Tuning an antibody against a PIN family protein

The starting design is an antibody Fv, with a heavy chain (HC) and a light chain (LC), modelled against a putative PIN family toxin from Cytophagales. All structures and binding effects here are computed predictions, not laboratory measurements.

Target: MSKKPRIVIDPNLLASVLIGGRTRTHFYELLEVADQIDICYADELVAEVEALPRHSYFQQKGIDEAITHQFLTLFTSLSLKVFVTSKVKVGRDENDFYLLSLCRDARADYLLTGDPDLLILGGYGQTKILRFPEILELLPDILKTE

Starting design: VH: QVQLKESGPGLVAPSQSLSITCTVSGFSVTGDSDNWVRQPPGKGLEWLGMIRHNGHTSYNSALKSRLSISKDNSKSQVFLKMNSLHTDDTARYYCARTFFDIDTYWGQGTTLTVSS VL: DIQMTQSPASLSASVGETVTITCRASGNIYDYVAWYQQKQGKSPQLLVYYAGDLADGVPSRFSGSGSGTQYSLKINSLQPEDFGSYYCQHNYTSVRTFGGGTKLEIK

Backbone model:
């Protein structure tokens, strides 16, 4: 019996879900199998998304605090909370990549991101770093083996 | 509403360096990136590089050895430096801010002429 | 780096016609392509992102399509304001590239 895949989603992708378009469609496709996966988050990720409506860009899109709160209530209700304690140094610069720390502490199998600085790594420990469409291509095979 | 304005020297001699400043109204968010793009007279667009909110940079591979992009978030400014100028570097230079790889807002551009 | 080959380089059409501009990527870009319009003497403006999503305020006569390495911008029922230059750009990797551009002229 295979364990459920553990997935971390970059808050910038969650911002794109709030904006709409194909990223929102991809997110809902992922949620169709929400009972077969574990989406992992931390308070710091929630705080990043919670702050989005303070920016005029999001206000112009009609994304206010109520819509964001409603989204985060749904997202967290479907997700596993993780407390981040690890420190991670990667890349050309000595940076603390919060998302990689979250992936380590969550024991994530996948990180979904559009960040080229993360994507160039390809992976970190057991975590594979992918774009949203790439995980959706892989999910049928990942889920059917068990 | 985000507005961008480029400011540069206008005319520069070959072998010298270019410095252009982009002033951006509105503050930077985690999901944005600031891009530099140039367009030689009568030619197409050429992407030069970008800098992300956290300061990480990426450059056009052909020009990478001559380019440096930096920013000062406290002043809402993005800087382009290009060394060892050639007459082929004559172009209109744009800065542009992209939010979450969705919306892109462009400055009006500034013209650089590289001539003896 | 991924190269974008855009065709045609120029195109003449009449108001009311339908035109299609294409871009081929040198590798799979998973729909991470944008289309820009540039009117003469103006800055570029975003038309389409993620291959097929229209930017705010863009008329529905514009549509983007494609997958893998082949992408298209279609303009139905051309209007006088649609003449100008069009560029594709991928944003799949950290090094972005534009296509060579298409100049759309009135016949």

Positions are numbered sequentially along each chain, not by an antibody scheme. HC CDR3 lies across the target's N12, A15, S16, I19, Y57 and F58, while HC CDR2 reaches its P116 and D117. The LC loops meet the target's R22, K61 and the stretch from R131 to E134. Each trial is compared with the baseline, the best design so far.

1. In LC CDR1, the swap is Y to W at position 32, and predicted affinity is lower. The tyrosine rests against the target's R131 and P133, whereas tryptophan keeps only R131. Aromatic rings stack well on proline, and the larger ring probably cannot settle the same way. The tyrosine stays.

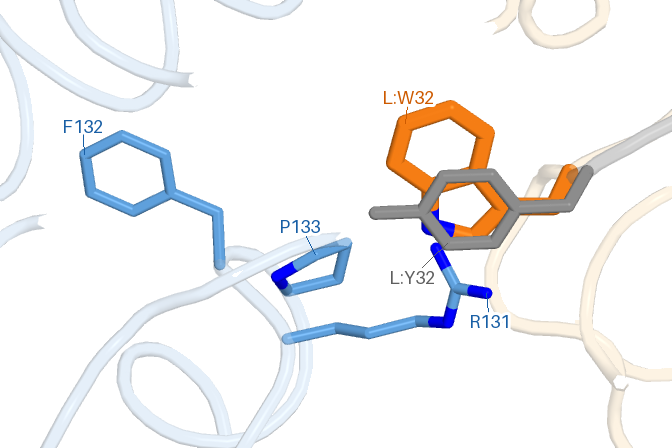
LC Y to W at position 32 beside target R131, F132 and P133, with the old side chain gray, the new one orange and target residues blue. These views use one predicted model apiece and draw its polar contacts as dashes; the text goes by what most predictions agree on, which may be fewer bonds.

2. LC CDR3 takes R to Y at position 96, with predicted affinity essentially unchanged. Neither side chain makes a lasting contact with the target, which may be why losing the charge matters so little. The swap is dropped.

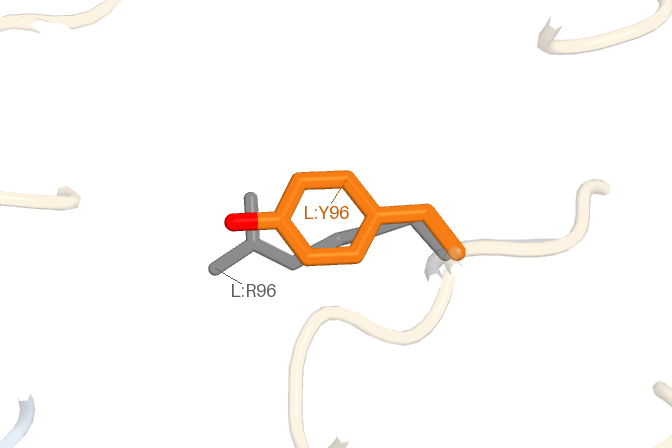
LC R to Y at position 96, with no target residue near enough to draw.

3. With D to V at position 53, in LC CDR2, the design is predicted to bind far more weakly. The aspartate lies against the target's G21 and R22 and hydrogen-bonds to the R22 backbone. Valine's side chain cannot make that bond, a plausible cause, although the modelled complex is too uncertain to show new contacts. The aspartate stays.

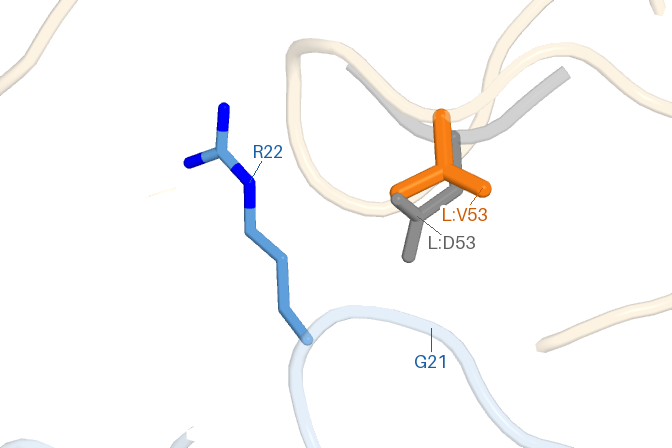
LC D to V at position 53, near target G21 and R22.

4. In HC CDR2, the swap is H to N at position 56, and predicted affinity is higher. Histidine both presses against the target's D117 and hydrogen-bonds to it; asparagine keeps just the bond. A compact amide may serve this acidic partner with less crowding than a ring. This becomes the baseline.

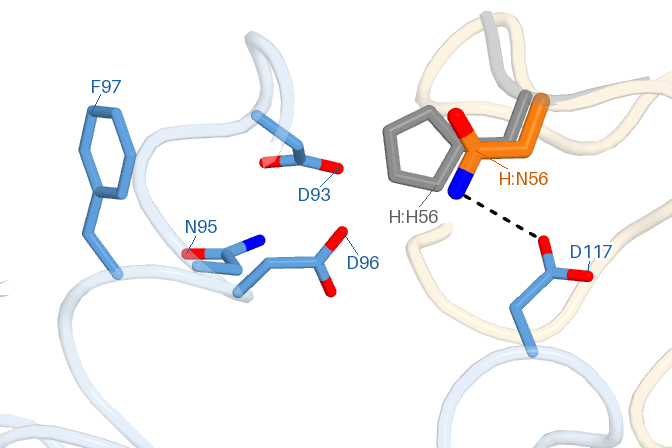
HC H to N at position 56, with target D93, N95, D96, F97 and D117.

5. LC CDR2 takes D to Y at position 56, and predicted affinity is much lower. The aspartate forms a salt bridge with the target's K61, which a neutral tyrosine cannot replace. The variant has no reliable placement on the target, so blaming the lost charge pair is an inference. The baseline stands.

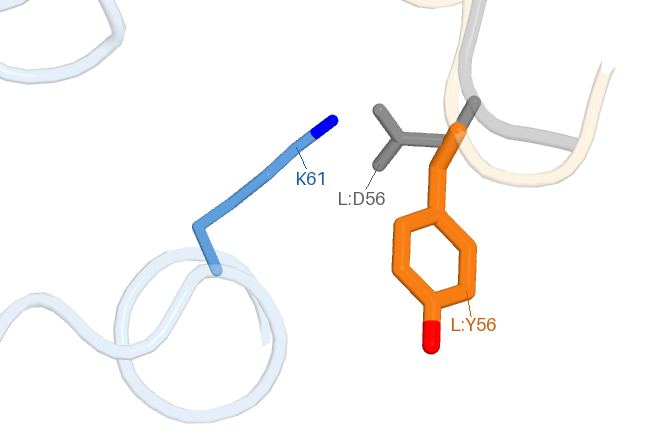
LC D to Y at position 56, near target K61.

6. Back in LC CDR2, D to E at position 53 gives a design predicted to bind more weakly. Glutamate keeps the contact with the target's G21 and the bond to its R22 backbone, and also leans on R22, so no lost contact explains the result. Read alongside the milder penalty than valine's, this suggests that a carboxylate helps and that aspartate's shorter reach fits best. The aspartate stays.

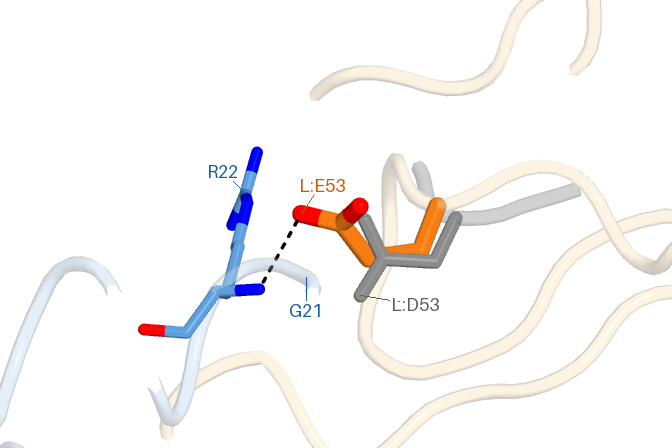
LC D to E at position 53, beside target G21 and R22.

7. HC CDR1 takes V to L at position 29, and the design is predicted to bind more tightly. Valine touches the target's H55, while the longer leucine reaches F58 too, plausibly covering more nonpolar surface. Elsewhere, HC R52 comes against the target's P116 and HC N54 bonds to its D117, so the benefit may not be wholly local. The leucine joins the baseline.

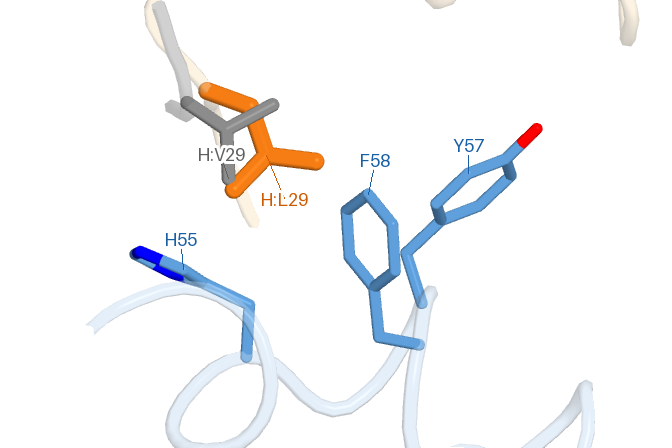
HC V to L at position 29, with target H55, Y57 and F58.

8. After A to D at position 51, in LC CDR2, predicted affinity is far lower. Alanine only grazes the target's R22, and aspartate forms a salt bridge with it, so the contacts do not account for the loss. With LC D31 and D53 already near that arginine, another acid may crowd like charges or strain the loop. The alanine stays.

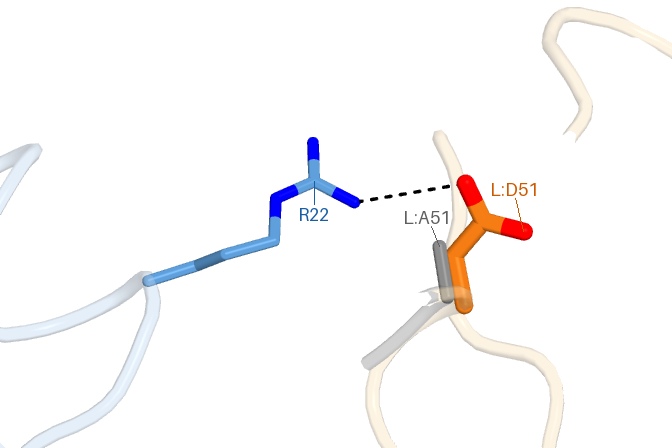
LC A to D at position 51, next to target R22.

9. In HC CDR3, the swap is F to Y at position 100, and the design is predicted to bind more tightly. Both rings sit against the target's N12, A15 and F58, but tyrosine touches I19 in place of Y57. No new hydrogen bond appears, so the gain may come from a subtly better seating of the ring. The tyrosine is carried forward.

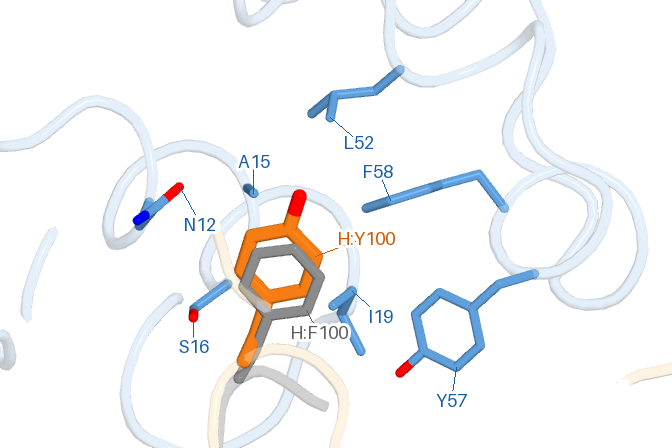
HC F to Y at position 100, among target N12, A15, S16, I19, L52, Y57 and F58.

10. Changing Y to H at position 92, in LC CDR3, leaves predicted affinity about level. The backbone bond to the target's R131 survives, while ring contact with R131 gives way to another hydrogen bond. HC R52 gains a salt bridge to the target's D115 but leaves its P116, and HC N56 sits less closely against its D117. These exchanges may cancel, and the baseline stands.

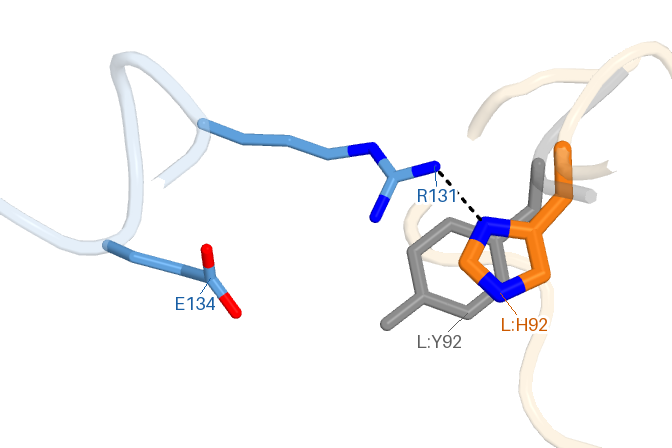
LC Y to H at position 92, with target R131 and E134.

11. HC CDR1 takes G to N at position 31, and predicted affinity hardly moves. Asparagine rests against the target's N12, which glycine only brushes. HC F27 gains contact with the target's Y57 and LC Y30 bonds to its E137, but HC T30 loses bonds to target N12 and E48, and HC I102 leaves target S16. Gains seem to offset losses, and the swap is dropped.

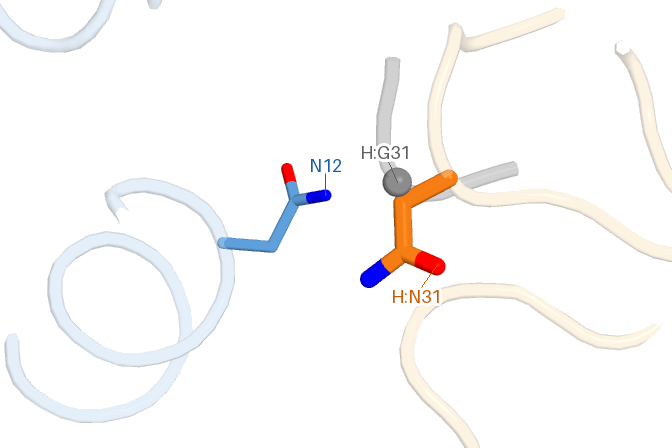
HC G to N at position 31, beside target N12.

12. Three swaps come together: HC G to D at position 31, HC N to G at position 54, and LC S to A at position 94. Predicted affinity is higher. In CDR1, HC D31 fills out the contact with the target's N12. In CDR2, HC N54 skims the target's acidic D93, D96 and D117, while glycine skims only D93. In CDR3, LC A94 touches the target's P116 as serine does, offering a nonpolar partner. The HC F27 and LC Y30 gains and HC T30 losses of trial 11 recur, and HC L29 leaves target F58. No swap is tested alone, so none can take the credit; all three enter the baseline.

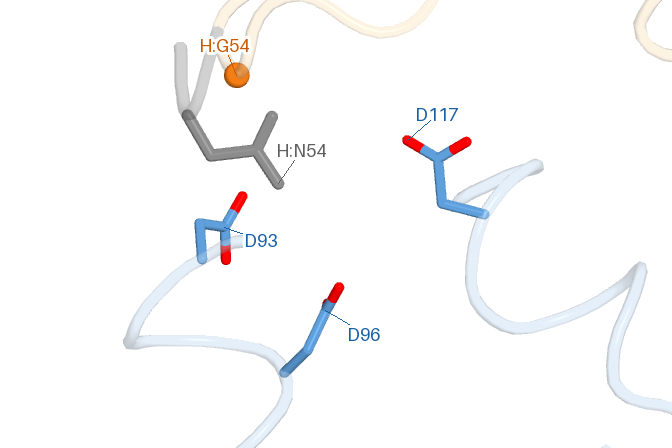
HC N to G at position 54, with target D93, D96 and D117.

13. For Y to V at position 105, in HC CDR3, predicted affinity is much the same. Neither residue holds a persistent target contact, so the ring seems to contribute little to the interface. The baseline keeps its tyrosine.

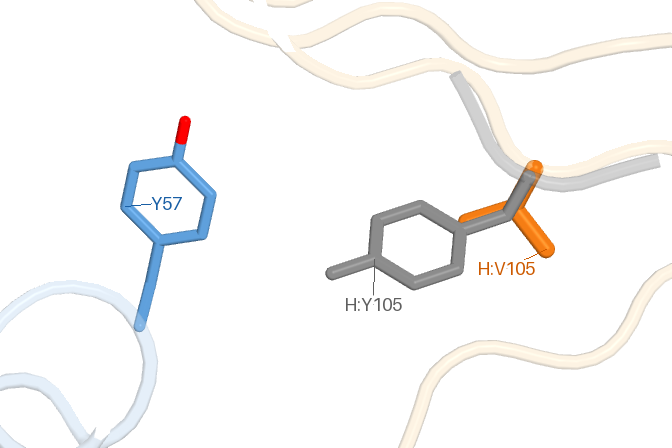
HC Y to V at position 105, near target Y57.

14. Also in HC CDR3, Y to W at position 100 yields a design predicted to bind more weakly. In the current baseline, tyrosine touches the target's N12, A15, Y57 and F58. Tryptophan keeps them all and adds a hydrogen bond to the N12 backbone, so the contacts alone do not explain the drop. The site may suit a single ring better than a fused pair. The tyrosine stays.

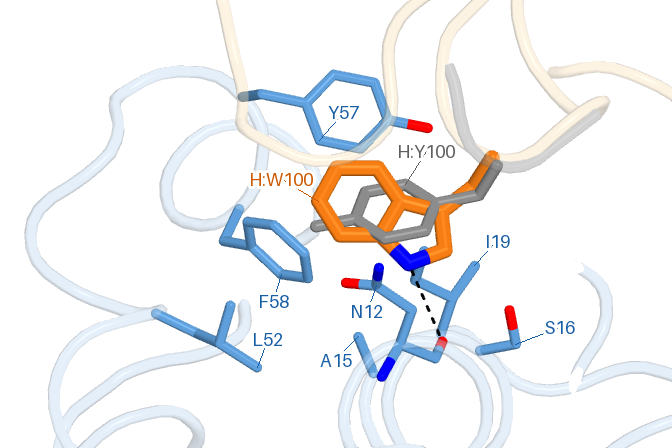
HC Y to W at position 100, among target N12, A15, S16, I19, L52, Y57 and F58.

The best design comes from trial 12 and carries HC L29, D31, G54, N56 and Y100, plus LC A94. It is predicted to bind far more tightly than the start, with a confidently modelled interface.

Final design: VH: QVQLKESGPGLVAPSQSLSITCTVSGFSLTDDSDNWVRQPPGKGLEWLGMIRHGGNTSYNSALKSRLSISKDNSKSQVFLKMNSLHTDDTARYYCARTFYDIDTYWGQGTTLTVSS VL: DIQMTQSPASLSASVGETVTITCRASGNIYDYVAWYQQKQGKSPQLLVYYAGDLADGVPSRFSGSGSGTQYSLKINSLQPEDFGSYYCQHNYTAVRTFGGGTKLEIK

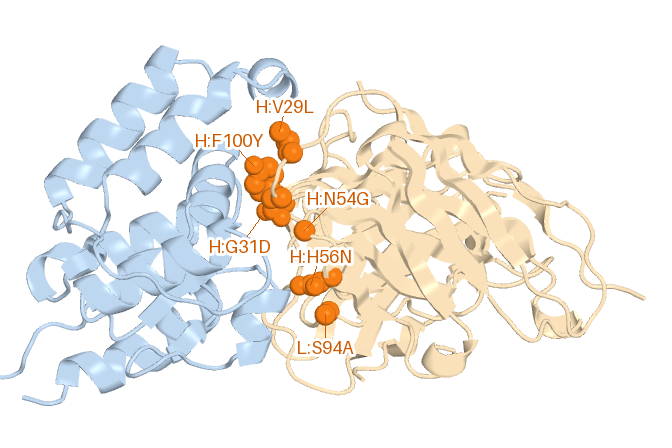
The final complex, with the target pale blue, the binder pale orange and side chains that differ from the start as orange spheres.

Against this target, the predictions favor an aromatic and nonpolar center: tyrosine at HC 100 on the target's N12, A15, Y57 and F58, and leucine at HC 29 by its H55. HC F27, F99, I102 and D103 surround these, though they are untested. At the edges, the predictions favor aspartate at LC 53 for the target's R22 backbone, aspartate at LC 56 for its K61, asparagine at HC 56 for its D117, and tyrosine at LC 32 for its R131 and P133. HC D31, HC G54 and LC A94 are supported only as a set.

The predictions argue against tryptophan at HC 100 or LC 32, replacing either LC CDR2 aspartate, and adding an acid at LC 51. An extra salt bridge or hydrogen bond does not by itself promise higher predicted affinity.